# Nanobody variants against a bacterial SMI1/KNR4 family protein

The target was a bacterial SMI1/KNR4 family protein: MEQLLTKTELPEWFSYPRKFLRIVEQNLLNFDPWIILEGERLRDHYTGLKKRYPYRDIVPFARREDNDDIMCWDKNNPHEVIIIHDFASEGYEYVGKFDSFWDWIRAAVEATIEYDE

The starting nanobody, numbered sequentially rather than by an antibody scheme, was: EVQLVESGGGLVQAGGSLRLSCAASGFLFKFWVMGWYRQAPGKQRVVVASINQNDNTDYSNSVKGRFTISRDNAKNTVYLQMNSLKPEDTAVYYCAKNMGFGPPRSTGEVAYWGQGTQVTVSS

In silico complex, binder last:
Amino acid sequence: MEQLLTKTELPEWFSYPRKFLRIVEQNLLNFDPWIILEGERLRDHYTGLKKRYPYRDIVPFARREDNDDIMCWDKNNPHEVIIIHDFASEGYEYVGKFDSFWDWIRAAVEATIEYDE
Amino acid sequence: EVQLVESGGGLVQAGGSLRLSCAASGFLFKFWVMGWYRQAPGKQRVVVASINQNDNTDYSNSVKGRFTISRDNAKNTVYLQMNSLKPEDTAVYYCAKNMGFGPPRSTGEVAYWGQGTQVTVSS
Repeated sequence: MEQLLTKTELPEWFSYPRKFLRIVEQNLLNFDPWIILEGERLRDHYTGLKKRYPYRDIVPFARREDNDDIMCWDKNNPHEVIIIHDFASEGYEYVGKFDSFWDWIRAAVEATIEYDE
Repeated sequence: EVQLVESGGGLVQAGGSLRLSCAASGFLFKFWVMGWYRQAPGKQRVVVASINQNDNTDYSNSVKGRFTISRDNAKNTVYLQMNSLKPEDTAVYYCAKNMGFGPPRSTGEVAYWGQGTQVTVSS
């Protein structure tokens, strides 16, 4: 099973940003409580999000392990990353955003430093 | 070390106003949900207001229209403007940094607390 979604699995509007691919290539995947999704877990979340929120054009890339918050790329806001609270009722799933993938990385690293220390 | 230092509490007559401040340090302030909570004597600590990293606010029903939460990311400070104060607003008010990014529903979502500042509203 491929680590990330393949070109045939991805929607036509999306390709992985180079900076994200570098993080994955360096095996920087665990920012407890955040984890970058890979393999079967990534596909399960992608399939689930498409089923629950079919009106959204999003691609998941990370989740919090202590709740149902999922980080996603968003077709309508290509420079940002958004937080979806999975399993929320339709229309209540949007939680917030970071202005860039790197802003999320900074927050994820800070969460790791503070989490269970 | 995360620190949250509240100020601006005091004694005020009913109908009056107070502005609370919370100076934050030791974390990347602009990325986190901040909140104000309050605890009256003998009562549970409850959420009053929250503000996320995108300035989206949420308020308890008891304070909507009277209280305004705001933040200044350049000063790492969160504020609570309290207008039309009532005796039932009397409590210790706590600044909080939340663990999550959604509006808090309880104290269990708080990562760090301030020491608190007393607000007393006389009738």

All structures and binding effects were computed, not measured.

## CDR1 and the target helix

The first round changed binder Phe27 to His, and the variant was predicted to bind less tightly than the starting design, which remained the incumbent. Phe27 had only grazed target Glu110 and Glu114, and the variant could not be placed reliably, so the contacts did little to explain the loss.

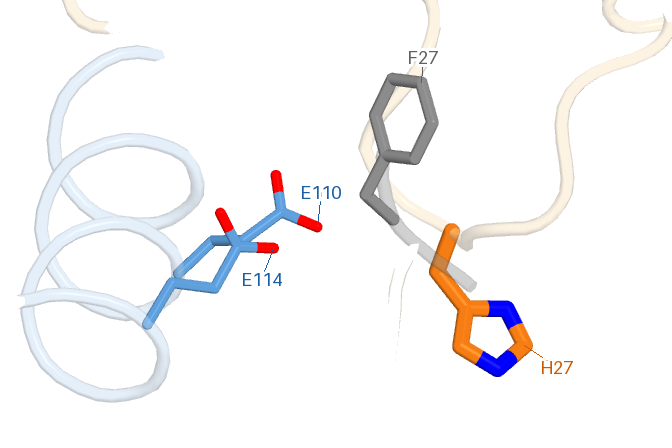
Phe27 to His, laid onto the earlier design's pose, with the old side chain gray, the new one orange, and target Glu110 and Glu114 blue. Only one of the repeated predictions is pictured each time, with dashes for its possible hydrogen bonds; some don't hold up in repeat predictions, and the text doesn't count them.

The Trp32 to Gln variant, built next from the incumbent, was the weaker binder in the prediction. The indole had hydrogen-bonded to target Glu110 and packed against Glu110 and Ala111. Gln gave no dependable pose; it can also donate a hydrogen bond, so the missing ring was the likelier problem.

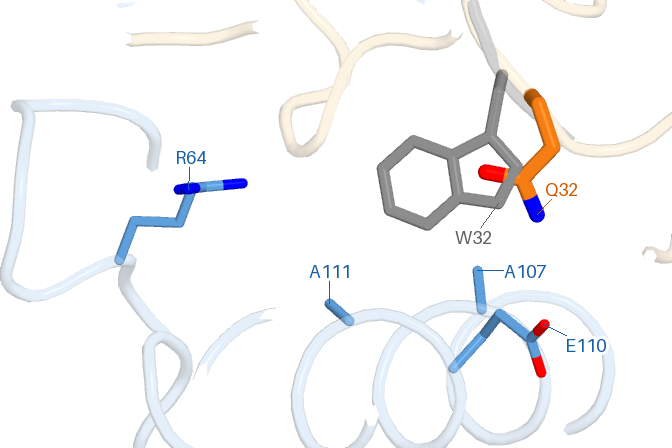
Trp32 to Gln, with target Arg64, Ala107, Glu110 and Ala111.

Phe31 to Ser performed worse than the incumbent in the calculation. The phenyl ring had lain against target Phe98 on a strand and Asp103, Arg106 and Ala107 on the helix. The variant's position was uncertain, but a small hydroxyl side chain presumably could not fill that space.

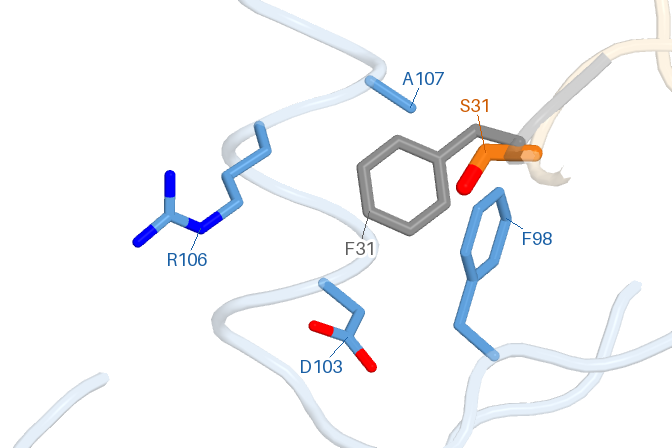
Phe31 to Ser, with target Phe98, Asp103, Arg106 and Ala107.

## CDR2 and CDR3 along the target strands

With Gln53 to Ile in CDR2, the predicted grip on the target was looser than before. Gln53 had hydrogen-bonded to the backbone of target Lys97. An Ile side chain cannot make that bond, and no trustworthy pose emerged to show whether it offered anything in return.

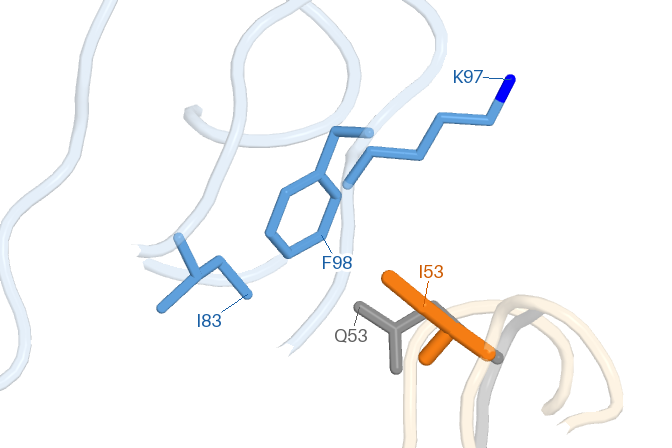
Gln53 to Ile, with target Ile83, Lys97 and Phe98.

Following Phe101 to Leu in CDR3, the nanobody was expected to bind less tightly. Phe101 had rested on a hydrophobic patch formed by target Trp34, Ile83 and Phe98. The Leu complex was poorly defined, but the result suggested that this patch needed a broad, flat ring as well as hydrophobicity.

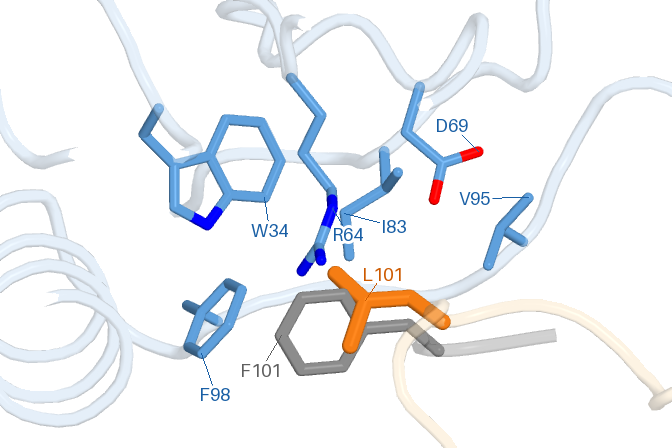
Phe101 to Leu, with target Trp34, Arg64, Asp69, Ile83, Val95 and Phe98.

The Met99 to Glu variant, also in CDR3 and still built on the starting design, was computed to be the weaker binder. Met99 had used its backbone to hydrogen-bond to target Arg64, whereas Glu yielded no reliable placement. An added carboxylate may have been unwelcome on a target face already rich in acidic residues.

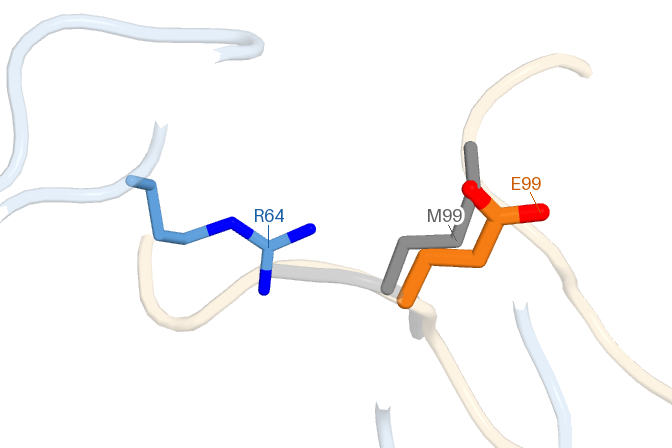
Met99 to Glu, with target Arg64.

Met99 to Arg performed better than the incumbent in the prediction and was carried forward. Arg99 made the same backbone hydrogen bond to target Arg64, so no new contact accounted for the gain. General attraction to the acidic surface was possible, though this round alone could not establish it.

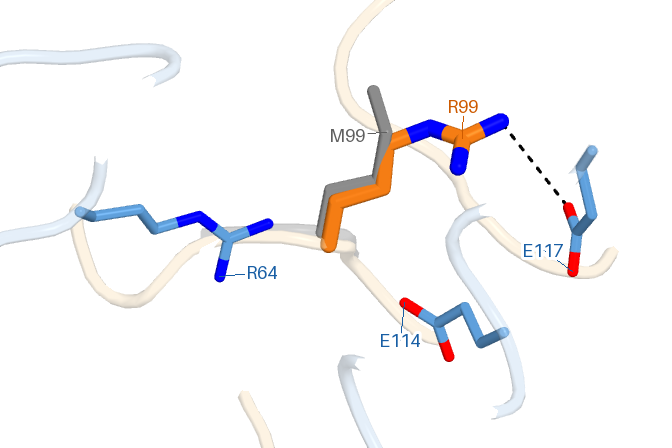
Met99 to Arg, with target Arg64, Glu114 and Glu117.

After Arg99 to Ser, the modelled grip was about as tight as before, and the incumbent kept Arg. The backbone bond to target Arg64 again persisted. Since small, neutral Ser roughly matched Arg, positive charge was apparently unnecessary. A preference for a polar but non-acidic side chain would fit all four residues seen here.

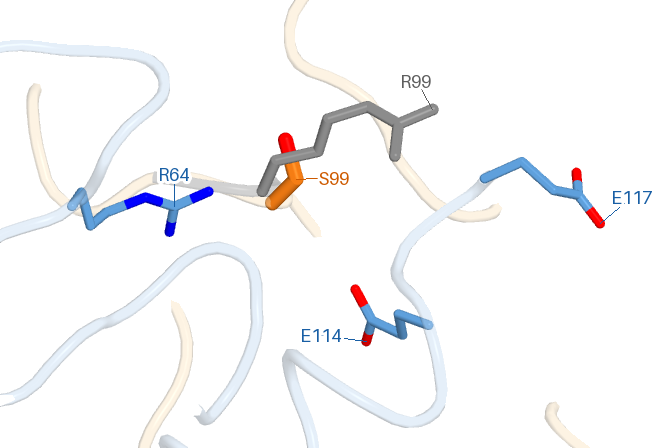
Arg99 to Ser, with target Arg64, Glu114 and Glu117.

## Packing and charge on the helix

Following Phe31 to Trp, the nanobody was predicted to bind far less tightly than the incumbent. Where Phe had fitted among target Phe98, Asp103, Arg106 and Ala107, Trp produced no convincing arrangement. Taken with the Ser result, this implied a closely sized recess, which Ser underfilled and an indole probably overcrowded.

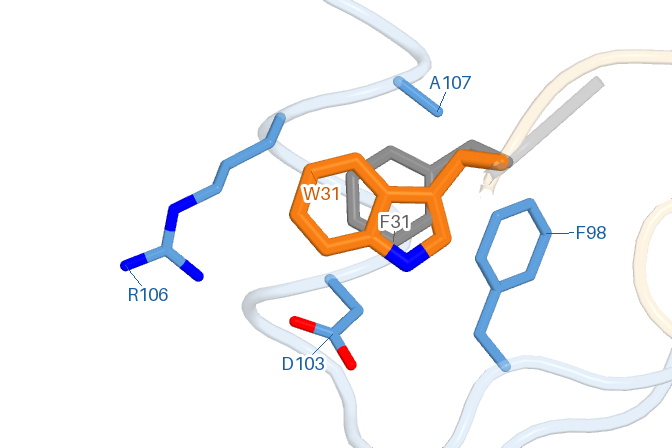
Phe31 to Trp, with target Phe98, Asp103, Arg106 and Ala107.

The next variant changed the binder's Lys97 to His in CDR3 and was much the weaker binder by prediction. The lysine had formed a salt bridge with target Glu114. His is shorter and mostly uncharged at neutral pH, so it probably could not sustain that pairing, although the pose was too uncertain to check.

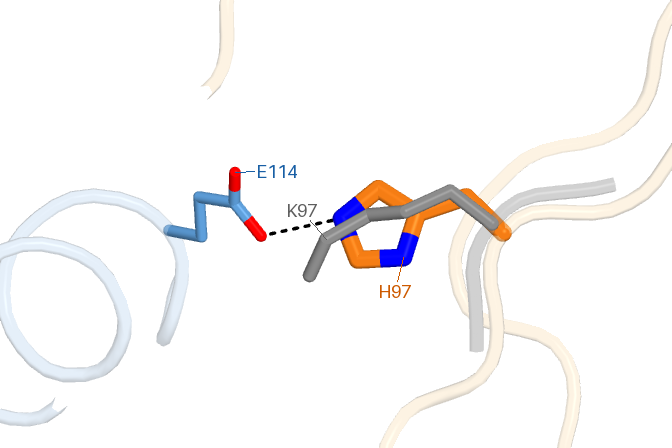
Binder Lys97 to His, with target Glu114.

## CDR2 on the strand and CDR1 on the helix

Gln53 to Leu performed far better in the calculation, and this variant, which retained Arg99, became the incumbent. The hydrogen bond to the backbone of target Lys97 gave way to packing against target Phe98, while binder Asn54 lost its packing on that lysine. Covering more of Phe98, already contacted by binder Phe31 and Phe101, plausibly outweighed both losses. Ile is similarly hydrophobic but branches closer to the backbone, so shape probably mattered too, with the caveat that Ile had been tried alongside Met99.

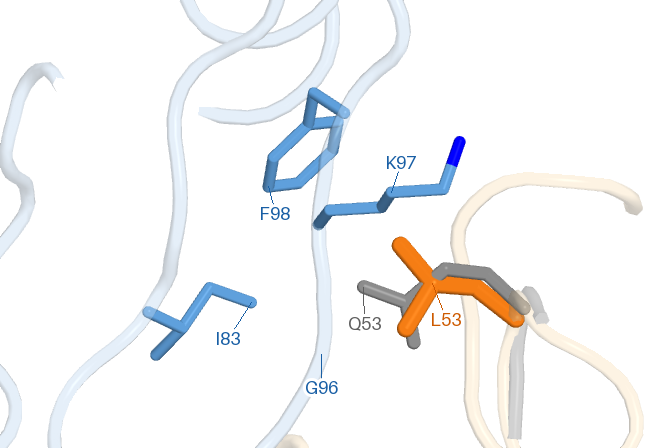
Gln53 to Leu, with target Ile83, Gly96, Lys97 and Phe98.

With Trp32 to Met, the computed grip was far looser than before. In the incumbent, Trp32 spanned target Ala107, Glu110 and Ala111 and hydrogen-bonded to Glu110; Met kept only the packing on Glu110. Two other hydrogen bonds also disappeared, from the binder's Leu28 backbone to target Glu110 and from binder Tyr112 to target Glu117. The indole may therefore have helped seat the surrounding loops.

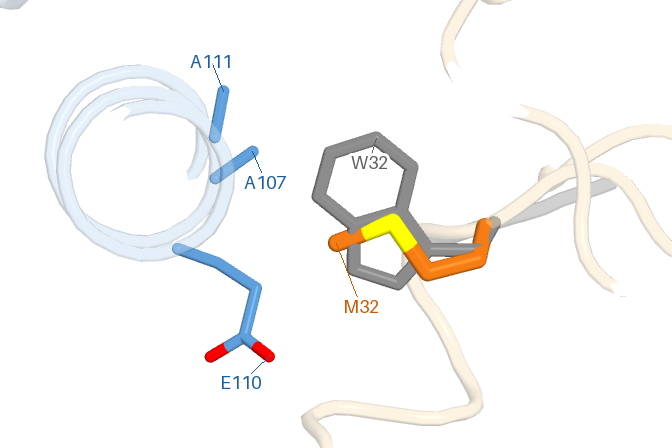
Trp32 to Met, with target Ala107, Glu110 and Ala111.

Following Asn54 to Gln in CDR2, the nanobody was expected to bind much less tightly. Asn54 had hydrogen-bonded to the backbone of target Lys97, and the variant had no well-defined binding mode. The substitution kept the amide and added just one methylene, which suggested that the bond depended on exact reach.

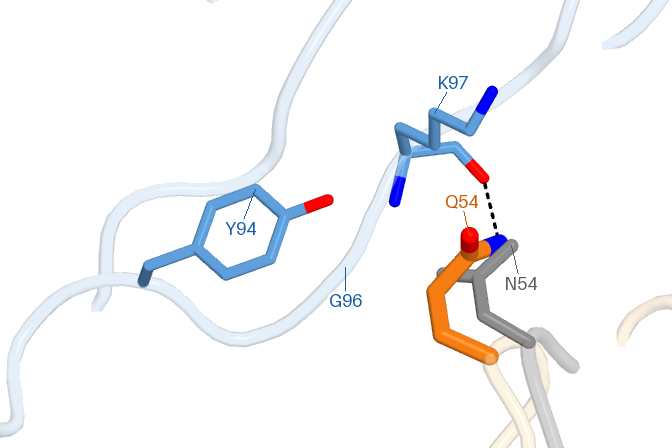
Asn54 to Gln, with target Tyr94, Gly96 and Lys97.

The Trp32 to Tyr variant, built from the same incumbent, was predicted to be by far the weaker binder. Tyr preserved both the hydrogen bond and the packing with target Glu110 but lost Ala107 and Ala111. Together with Gln and Met, it pointed to the indole's breadth as the important feature: alanines leave a shallow nonpolar patch on a helix, well suited to a large, flat ring.

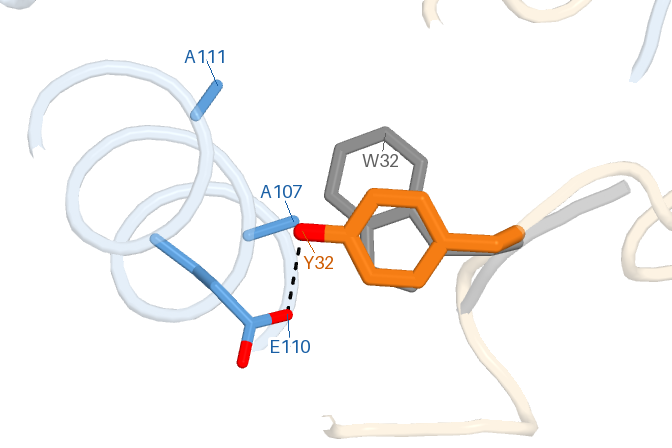
Trp32 to Tyr, with target Ala107, Glu110 and Ala111.

## The hydrophobic patch and neighbouring backbone

Phe101 to Tyr performed better than the incumbent in the prediction and was kept alongside Leu53 and Arg99. The ring still lay against target Ile83 and Phe98 but no longer against Trp34, and no hydrogen bond to the target appeared for the hydroxyl. The contacts thus left the gain unexplained, although both aromatics had fared better here than Leu.

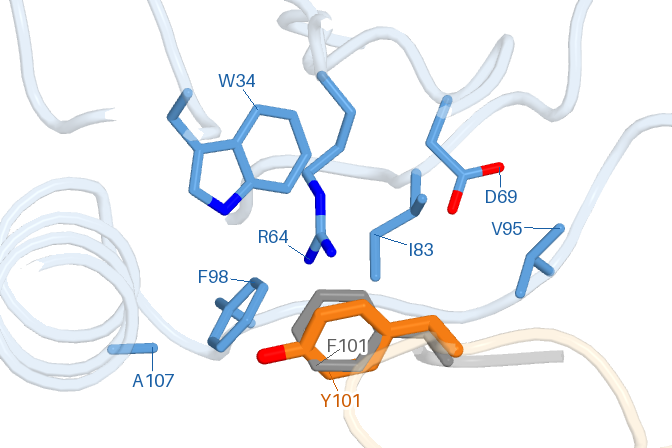
Phe101 to Tyr, with target Trp34, Arg64, Asp69, Ile83, Val95, Phe98 and Ala107.

With Asn52 to Ile in CDR2, the modelled grip was much looser, and the incumbent stood. Asn52 had hydrogen-bonded to the backbone of target Val95. The variant could not be positioned with confidence, but a branched hydrocarbon would probably have left that backbone group without a partner.

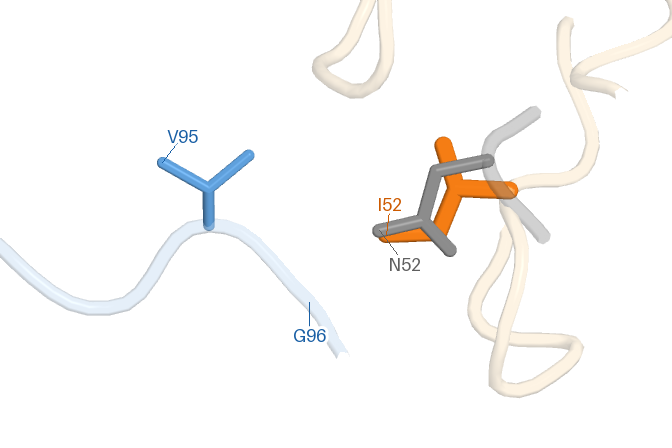
Asn52 to Ile, with target Val95 and Gly96.

## The interface as a whole

The best-ranked design combined Gln53 to Leu, Met99 to Arg and Phe101 to Tyr. It had a confidently modelled interface and was predicted to bind far better than the starting nanobody.

Its sequence was: EVQLVESGGGLVQAGGSLRLSCAASGFLFKFWVMGWYRQAPGKQRVVVASINLNDNTDYSNSVKGRFTISRDNAKNTVYLQMNSLKPEDTAVYYCAKNRGYGPPRSTGEVAYWGQGTQVTVSS

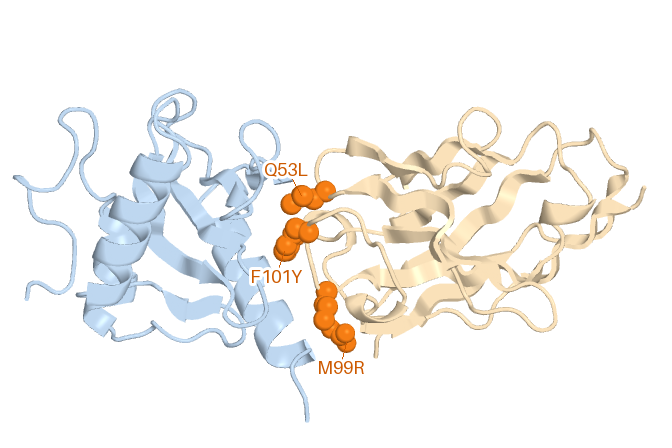
The whole final complex, with the target pale blue, the binder pale orange, and the side chains that differ from the start as orange spheres.

The predictions favored a binder that surrounded target Phe98 with well-fitted hydrophobic side chains: Phe at binder position 31, Leu at 53, and an aromatic, preferably Tyr, at 101. Along the helix, they favored binder Trp32 across target Ala107, Glu110 and Ala111, and binder Lys97 paired with target Glu114. Along the strand, they favored the short amides of binder Asn52 and Asn54, bonded to the backbone of target Val95 and Lys97. Binder position 99 made its contact through the backbone and accepted Arg or Ser about equally. Binder Leu28, Ala111 and Tyr112 also touched the helix but were never varied.

In the binder, the predictions argued against a much smaller or larger residue at 31, anything less broad than Trp at 32, and loss of the ring at 101. They also disfavored Ile at 52 or 53, a longer amide at 54, an acid at 99, and His at 27 or 97. Side-chain shape appeared to count as much as chemical class, since several seemingly conservative substitutions carried large predicted penalties.